Biochemist: The target is a DUF1236 domain-containing protein from Acinetobacter, and the binder is a 125-residue nanobody, numbered sequentially rather than by an antibody scheme.

Target: MKTHWLLAASLALTAPALTLAAEETNSITTPDRVALTLGDSVQEMQTRMRASPIKVNSYELPATEKPNTLAVDYTYEIENMQYIITIVNNYVYKIKKENLDK

Starting design: QVQLVESGGGSVQAGGSLRLSCAASGKTLRGMAVGWFRQAPGKEREGVAALNIILESTYYADSVKGRFTVSLDNAKNTVYLQMNSLKPEDTALYYCAAAEGHGEDGLDPENYEYWGQGTQVTVSA

Structure prediction before any mutation:
């Protein structure tokens, strides 16, 4: 009992959550219940997210990835989730998600 | 998750042309890196052409530059390899491959996760 409780007190298993930056993913389920996937257009993103982004940030991709290429991050908060969707050349290039809950 | 099916191979005389197709199911190719590879008898597999559609990046082996063109038909979720001015040394089994994400070396087969079964191209003198 106590030894299992001491190992259960290895709250270190609960601490790994502190290491979770936004998770990169190739697809998400949107409020429209239609998936948003890498390669979808910016218009599809705007339609499916059904909300205004809370932040929009533009920057150049690292030259090692593609020189002279503009990227735009659209940040959404929907319920308990934050999504950062990166648009390049009018298409979804990267999706990051994070559960904002507890 | 991604299934790739090559087609369009066949026999042609030197100087001729062929167009290979790689039809994908499971995911849209626009969100992936896609490449064409070939393996001749007794040789190792080598990169031929690659495409990252979102970045608008294309890569070609030196031996095919100016003769081969890689392209996408987004509506059909299909990548093509147009092969012109074919030479006997182009004879090989041609593979389509894909990867999620954005590999730096598009012609390195180790960067690819999904592979088709291949389509044979034979170029006679």
């Amino acid at each position: 009992m106590k030894t299992h409780w001491l190992l259960a007190a290895s709250l270190a298993l609960t601490a790994p959550a502190l290491t979770l930056a936004a998770e990169e993913t190739n697809s998400i389920t949107t409020p429209d219940r239609v998936a948003l996937t890498l390669g979808d257009s910016v218009q599809e993103m705007q339609t499916r997210m059904r909300a205004s982004p809370i932040k929009v940030n533009s920057y150049e991709l690292p030259a090692t990835e593609k020189p002279n290429t503009l990227a735009v991050d659209y940040t959404y908060e929907i319920e308990n989730m934050q999504y950062i969707i990166t648009i390049v050349n009018n298409y979804v290039y990267k999706i990051k998600k994070e559960n904002l809950d507890k | 998750q991604v299934q790739l099916v090559e087609s369009g191979g066949g026999s042609v005389q030197a100087g001729g042309s062929l167009r290979l197709s790689c039809a994908a199911s499971g995911k849209t190719l626009r969100g992936m890196a896609v490449g064409w590879f070939r393996q001749a008898p007794g040789k190792e597999r080598e990169g031929v052409a690659a495409l990252n559609i979102i970045l608008e990046s294309t890569y070609y082996a030196d031996s095919v530059k100016g003769r081969f063109t890689v392209s996408l038909d987004n509506a059909k979720n299909t990548v093509y390899l147009q092969m012109n001015s074919l030479k006997p040394e182009d004879t090989a089994l041609y593979y389509c491959a894909a990867a999620e994400g954005h590999g730096e070396d598009g012609l390195d087969p180790e960067n690819y996760e999904y592979w088709g079964q291949g389509t044979q191209v034979t170029v006679s003198a």

How does the nanobody sit?

Structural biologist: The structures and outcomes here are all computed, and none has been checked by experiment. In CDR2, the binder's Ile54 rests on the target's strand residues Val88, Tyr91 and Tyr93, while binder residues 55 to 57 hydrogen-bond to Lys66 in a target loop. From CDR1, Arg30 reaches the target's Gly39 and Tyr91. From CDR3, Glu100 meets the target's Asn26, and His102 its Tyr93.

Biochemist: Take Ile54→Ser/Leu55→Tyr/Glu100→Ile. Besides packing, Ile54 makes a backbone hydrogen bond to target Asn89. Leu55 makes one to Lys66 and leans on Tyr93, and Glu100 hydrogen-bonds to Asn26. Do these mutations leave predicted affinity intact?

Structural biologist: No, it drops, and no reliable pose emerges. Serine probably covers the hydrophobic strand patch poorly, though any of the three could be responsible.

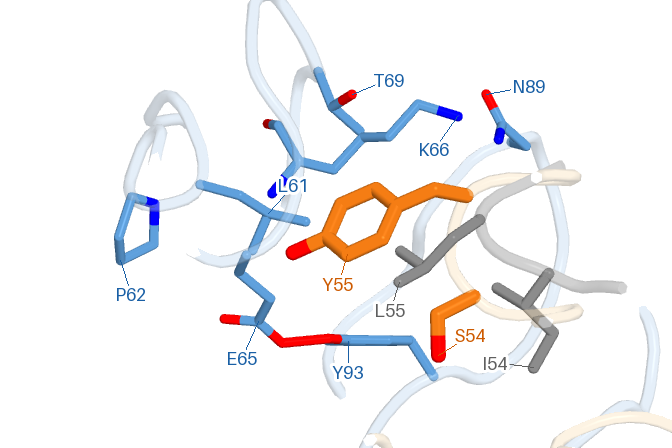
Ile54→Ser/Leu55→Tyr overlaid on the earlier pose near target Lys66, Asn89 and Tyr93, with old side chains gray, new ones orange and target residues blue. Only one of the repeated predictions is pictured each time, with dashes for its possible hydrogen bonds; a bond that most other predictions lack is treated as absent in the text.

Biochemist: Arg30 hydrogen-bonds to the backbone of target Gly39 and lies against Tyr91, Ile54 covers the strands, and Ser57 hydrogen-bonds to Lys66. Might Arg30→Tyr/Ile54→Val/Ser57→Ala be expected to bind more poorly?

Structural biologist: Yes, poorer binding is expected, with the placement uncertain. Valine is shorter than isoleucine, and arginine's charge and serine's hydroxyl are gone, so several small losses may add up.

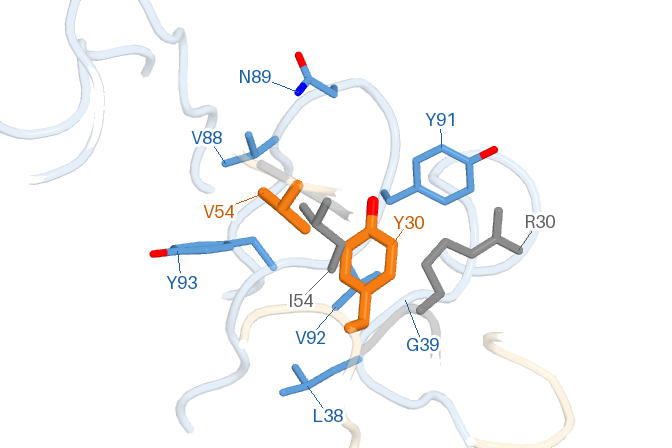
Ile54→Val and Arg30→Tyr beside target Gly39, Val88, Tyr91 and Tyr93.

Biochemist: Arg30→Pro/Ile54→Pro/His102→Gly replaces the residues lying on the target's Tyr91 and Tyr93. Is it predicted to bind less or more avidly than the starting design?

Structural biologist: Less avidly, and its contacts cannot be assigned. Proline restricts the backbone and lacks an amide hydrogen, while glycine offers no side chain to cover Tyr93. Either could hurt.

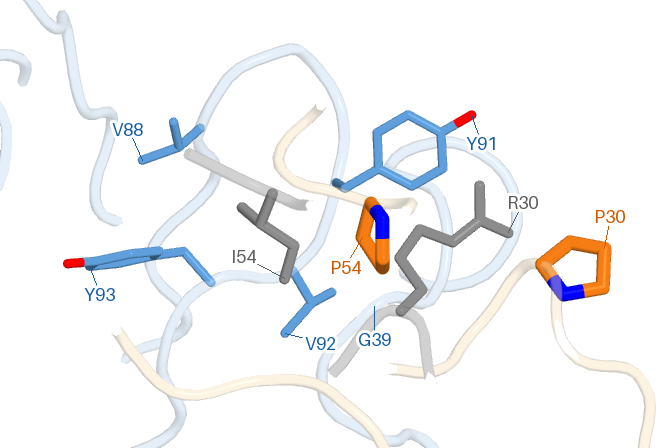
Ile54→Pro and Arg30→Pro near target Gly39, Val88, Tyr91 and Tyr93.

Biochemist: His102 touches target Tyr93, whereas Ala33 in CDR1 and Gly103 in CDR3 have no lasting target contact. Can Ala33→Leu/His102→Phe/Gly103→His be regarded as beneficial for predicted engagement?

Structural biologist: Yes, it is beneficial, and this becomes the working design. Phe102 lies against the target's Glu65 as well as Tyr93, while Leu33 and His103 make no persistent contact. A larger, less polar ring plausibly fits there, but the credit belongs to the set.

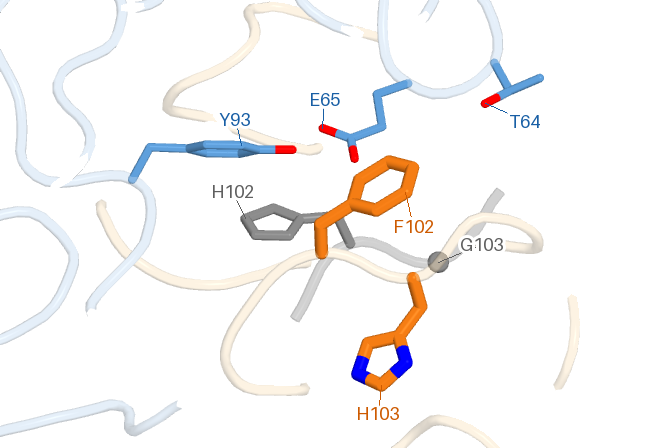
His102→Phe and Gly103→His beside target Thr64, Glu65 and Tyr93.

Biochemist: In that design, Gly31 grazes target Leu38 and Gly39, Ser57 skims Glu65 and Lys66, and Glu100 rests on Asn26. Does Gly31→Ser/Ser57→Thr/Glu100→Thr preserve the modelled affinity?

Structural biologist: No, it falls sharply, and the pose becomes unreliable. Light contacts may leave little room for added atoms, or threonine may fall short of Asn26.

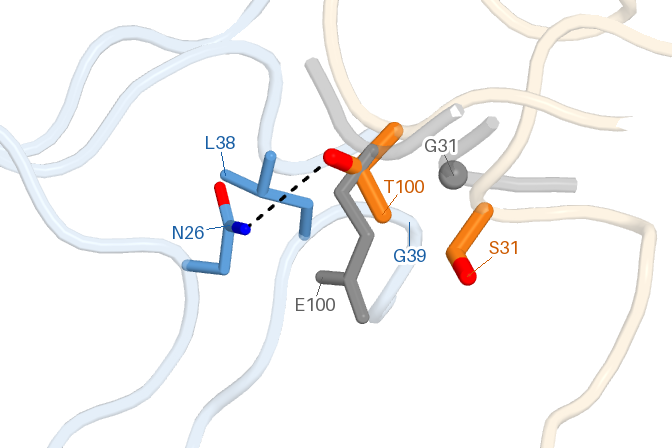
Gly31→Ser and Glu100→Thr near target Asn26, Leu38 and Gly39.

Biochemist: Arg30 lies along target Gly39 and Tyr91, Glu100 along Asn26, and Phe102 along Glu65 and Tyr93. Should we expect poorer binding from Arg30→Val/Glu100→Asp/Phe102→Val?

Structural biologist: Yes, much poorer binding is expected, without a dependable arrangement. Each replacement is smaller, so lost reach is a reasonable guess.

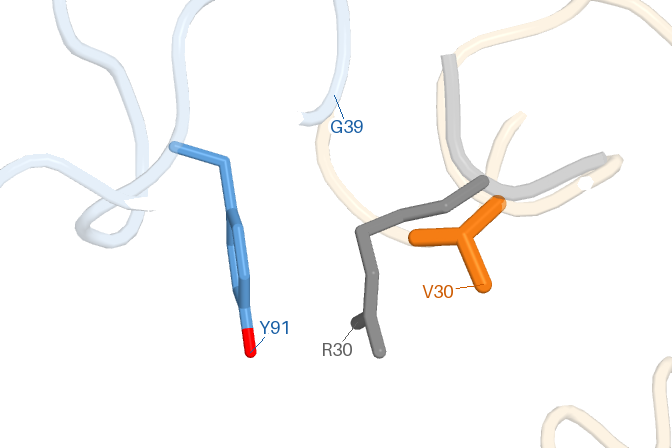
Arg30→Val overlaid on the earlier pose, beside target Gly39 and Tyr91.

Biochemist: Arg30 and Ile54 both touch target Tyr91, and Gly101 in CDR3 brushes Leu38. Is Arg30→Lys/Ile54→Met/Gly101→Leu predicted to bind less or more avidly than the working design?

Structural biologist: Far less avidly, and the model cannot place it with confidence. Lysine keeps the charge and methionine the hydrophobicity, but both change shape. Leucine may also crowd a spot that suits glycine.

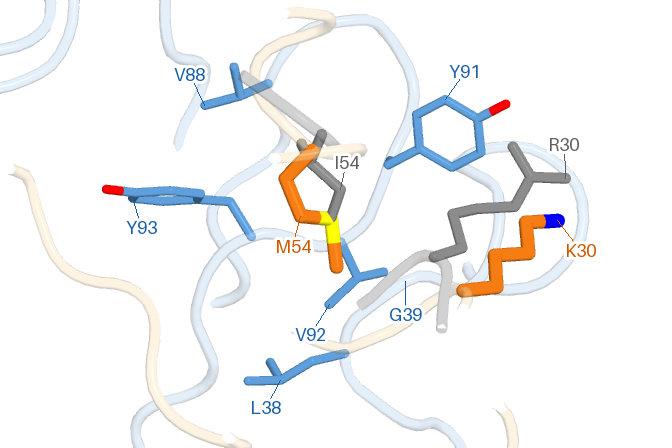
Ile54→Met and Arg30→Lys among target Gly39, Val88, Tyr91 and Tyr93.

Biochemist: Leu55 now nestles against target Lys66 and Tyr93, it and Glu56 make backbone hydrogen bonds to Lys66, and Glu104 in CDR3 just reaches Thr64. Does Leu55→Asp/Glu56→Gln/Glu104→Thr count as beneficial in the predictions?

Structural biologist: No, it is strongly detrimental, leaving the binding mode unclear. Aspartate beside a lysine looks attractive, but it would put a charge where leucine covers an aromatic ring, which may be costly.

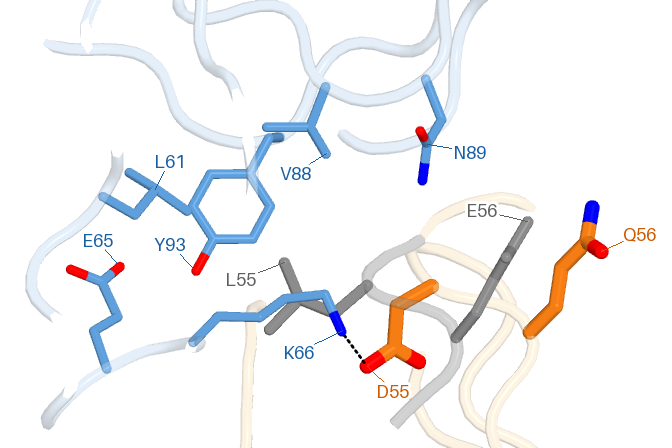
Leu55→Asp and Glu56→Gln near target Glu65, Lys66 and Tyr93.

Biochemist: Gly31 lightly touches target Leu38 and Gly39, while Leu55 and Phe102 share Tyr93. Does predicted affinity survive Gly31→Ile/Leu55→Trp/Phe102→Tyr?

Structural biologist: No, it drops steeply, with no trustworthy pose. All three residues grow, so crowding is possible, though I cannot say where.

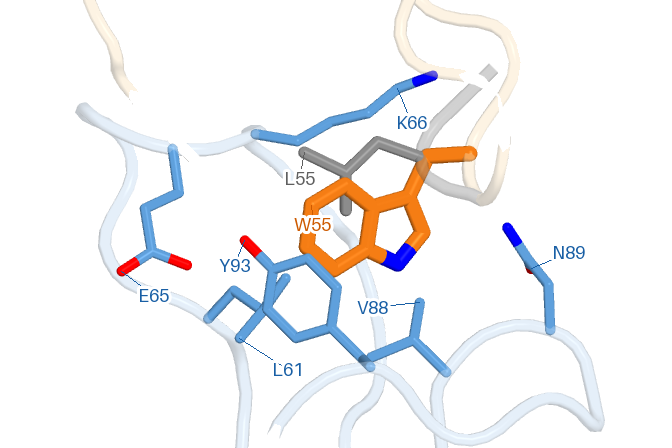
Leu55→Trp overlaid on the earlier pose, near target Glu65, Lys66 and Tyr93.

Biochemist: Might Gly31→Phe/Phe102→Ser/Glu104→Tyr be expected to bind more poorly? It changes the glycine by target Leu38, the ring on Tyr93 and the glutamate grazing Thr64.

Structural biologist: Yes, far poorer binding is expected, and the contacts are unresolved. Rings arrive at marginal positions while a well-seated one disappears, probably a poor exchange.

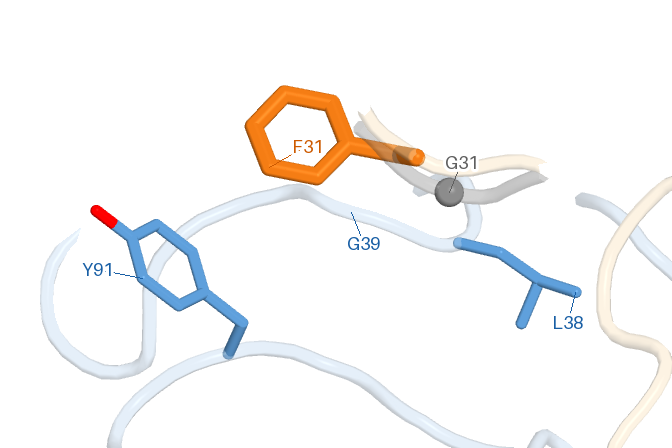
Gly31→Phe beside target Leu38, Gly39 and Tyr91.

Biochemist: Leu33→Ala/Glu100→Arg/Phe102→Leu restores alanine at a position without stable contact and replaces the partners of target Asn26, Glu65 and Tyr93. Less or more avid binding in the model?

Structural biologist: Less avid, with the docking in doubt. The charge reversal, the missing ring or lost internal support from Leu33 could each contribute.

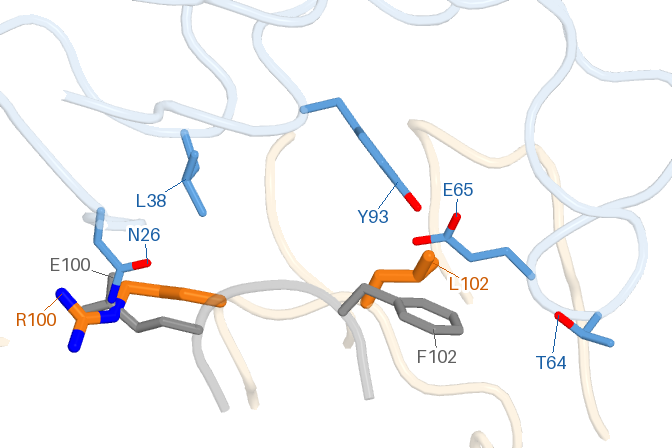
Phe102→Leu and Glu100→Arg near target Asn26, Glu65 and Tyr93.

Biochemist: Glu113 in CDR3 has no sustained contact with the target. Can Glu113→Lys alone be considered beneficial for predicted binding?

Structural biologist: Yes, it is, and it joins the working design. Lys113 also stays clear of the target, and Leu55 even loses its packing against target Lys66, so the contacts do not explain the gain. A shift in overall charge or loop conformation might.

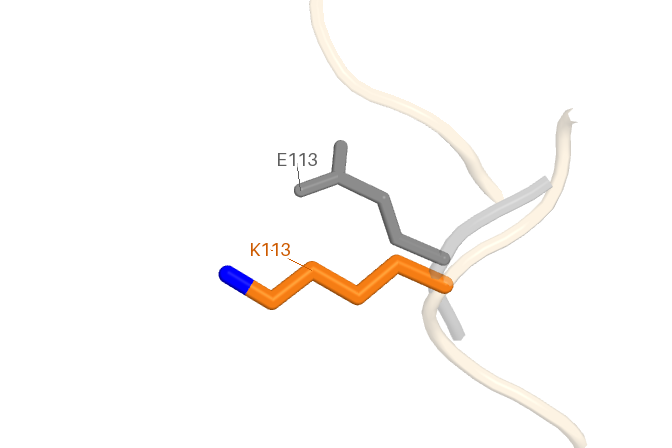
Glu113→Lys, with no target residue close enough to be drawn.

Biochemist: Phe102 still sits against target Glu65 and Tyr93. Does Phe102→Tyr by itself leave the computed affinity intact?

Structural biologist: No, it drops. Tyrosine touches the same residues, so the contact pattern gives no reason. Its hydroxyl may be awkward to accommodate in this version of the loop.

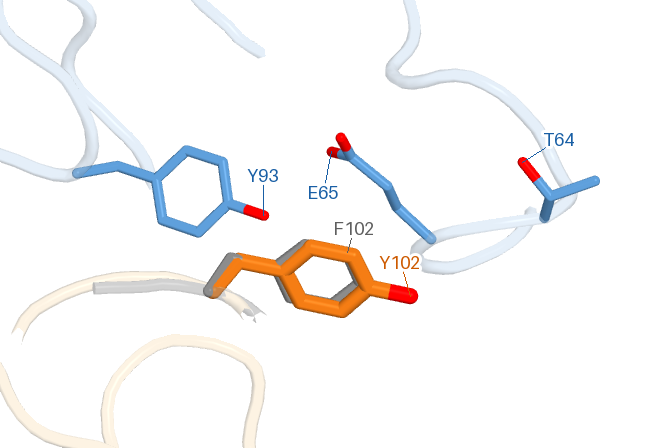
Phe102→Tyr beside target Thr64, Glu65 and Tyr93.

Biochemist: Leu55 touches target Tyr93 and bonds to Lys66, Glu100 meets Asn26, and Gly101 skims Leu38. Would you expect Leu55→Ile/Glu100→Leu/Gly101→Ala to bind more poorly?

Structural biologist: Yes, much more poorly, and the model finds no convincing pose. Isoleucine branches nearer the backbone, leucine puts a nonpolar group by Asn26, and alanine limits backbone flexibility. Any might disturb the fit.

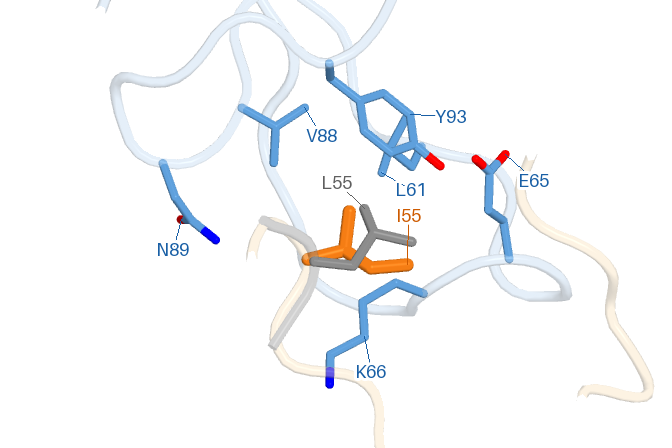
Leu55→Ile near target Glu65, Lys66 and Tyr93.

Biochemist: Asn52 in CDR2 and Ala99 in CDR3 make no regular target contact, while Phe102 has Glu65 and Tyr93. Is Asn52→Ala/Ala99→Val/Phe102→Tyr predicted to bind less or more avidly than the working design?

Structural biologist: Far more avidly, so all three are carried forward. Tyr102 keeps the same partners, Ala52 and Val99 still make no steady contact, and Leu55 regains its packing on target Lys66. Since tyrosine alone was unfavorable, the gain appears to need one or both companions, perhaps through how they set the loops.

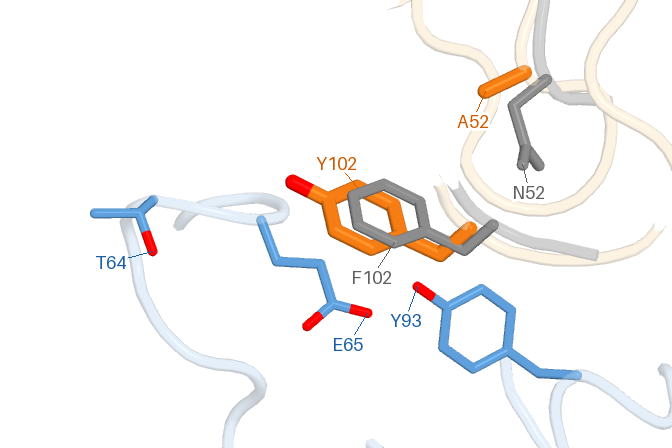
Phe102→Tyr and Asn52→Ala, with target Thr64, Glu65 and Tyr93.

Biochemist: Glu56 has its backbone bond to target Lys66, Glu100 rests on Asn26, and Gly106 in CDR3 has no lasting partner. Is Glu56→Gly/Glu100→Asp/Gly106→Ala beneficial for predicted engagement?

Structural biologist: No, it is highly detrimental, and the pose is uncertain. Removing one glycine and adding another may alter both loops, and aspartate may be too short for Asn26.

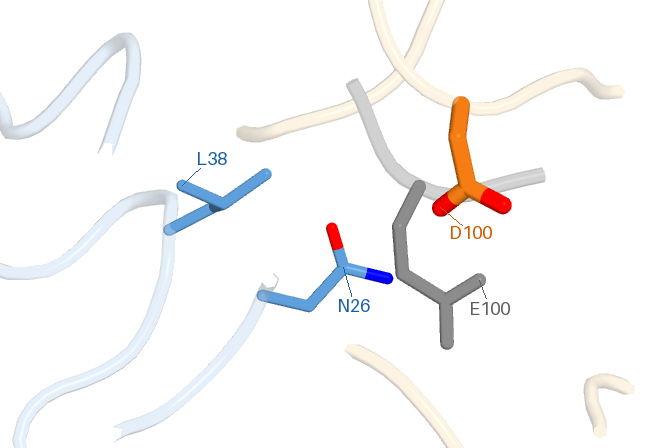
Glu100→Asp near target Asn26 and Leu38.

Biochemist: Which design comes out best overall?

Structural biologist: The one carrying Ala33→Leu/Asn52→Ala/Ala99→Val/His102→Tyr/Gly103→His/Glu113→Lys. It is predicted to bind far better than the starting design, with a confidently modelled interface.

Final design: QVQLVESGGGSVQAGGSLRLSCAASGKTLRGMLVGWFRQAPGKEREGVAALAIILESTYYADSVKGRFTVSLDNAKNTVYLQMNSLKPEDTALYYCAAVEGYHEDGLDPENYKYWGQGTQVTVSA

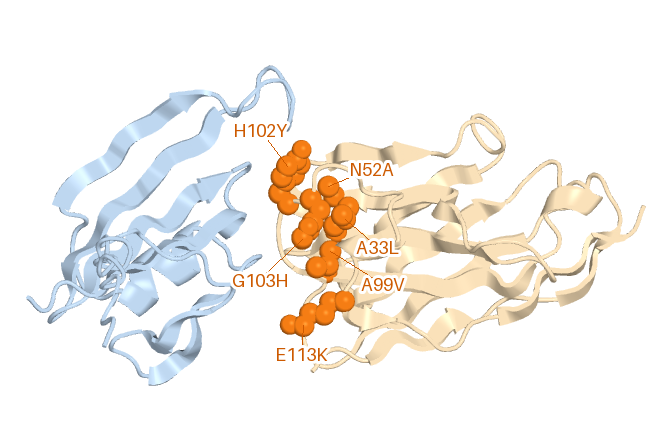
The final complex, with the target pale blue, the binder pale orange and side chains that differ from the start as orange spheres.

Biochemist: So what does this target want from a binder?

Structural biologist: The predictions favor a hydrophobic CDR2 core, with Ile54 on the target's Val88, Tyr91 and Tyr93 and Leu55 on its Lys66 and Tyr93. Hydrogen bonds accompany that packing, from binder position 54 to target Asn89 and from positions 55 to 57 to Lys66. On the flanks, they favor the long side chains of Arg30, against target Gly39 and Tyr91, and Glu100, against Asn26. Binder position 102 does best with an aromatic ring on target Glu65 and Tyr93: phenylalanine beside Asn52 and Ala99, with tyrosine succeeding only alongside Ala52 and Val99.

Positions without steady target contact also deserve attention, since every gain includes one and Lys113 helps by itself. The predictions disfavor designs that shrink the anchoring side chains, enlarge Gly31 or Gly101, or replace Ile54 or Leu55 even with similar residues. Those mutations always come in groups, however, so they are combinations to avoid rather than proof against any single substitution.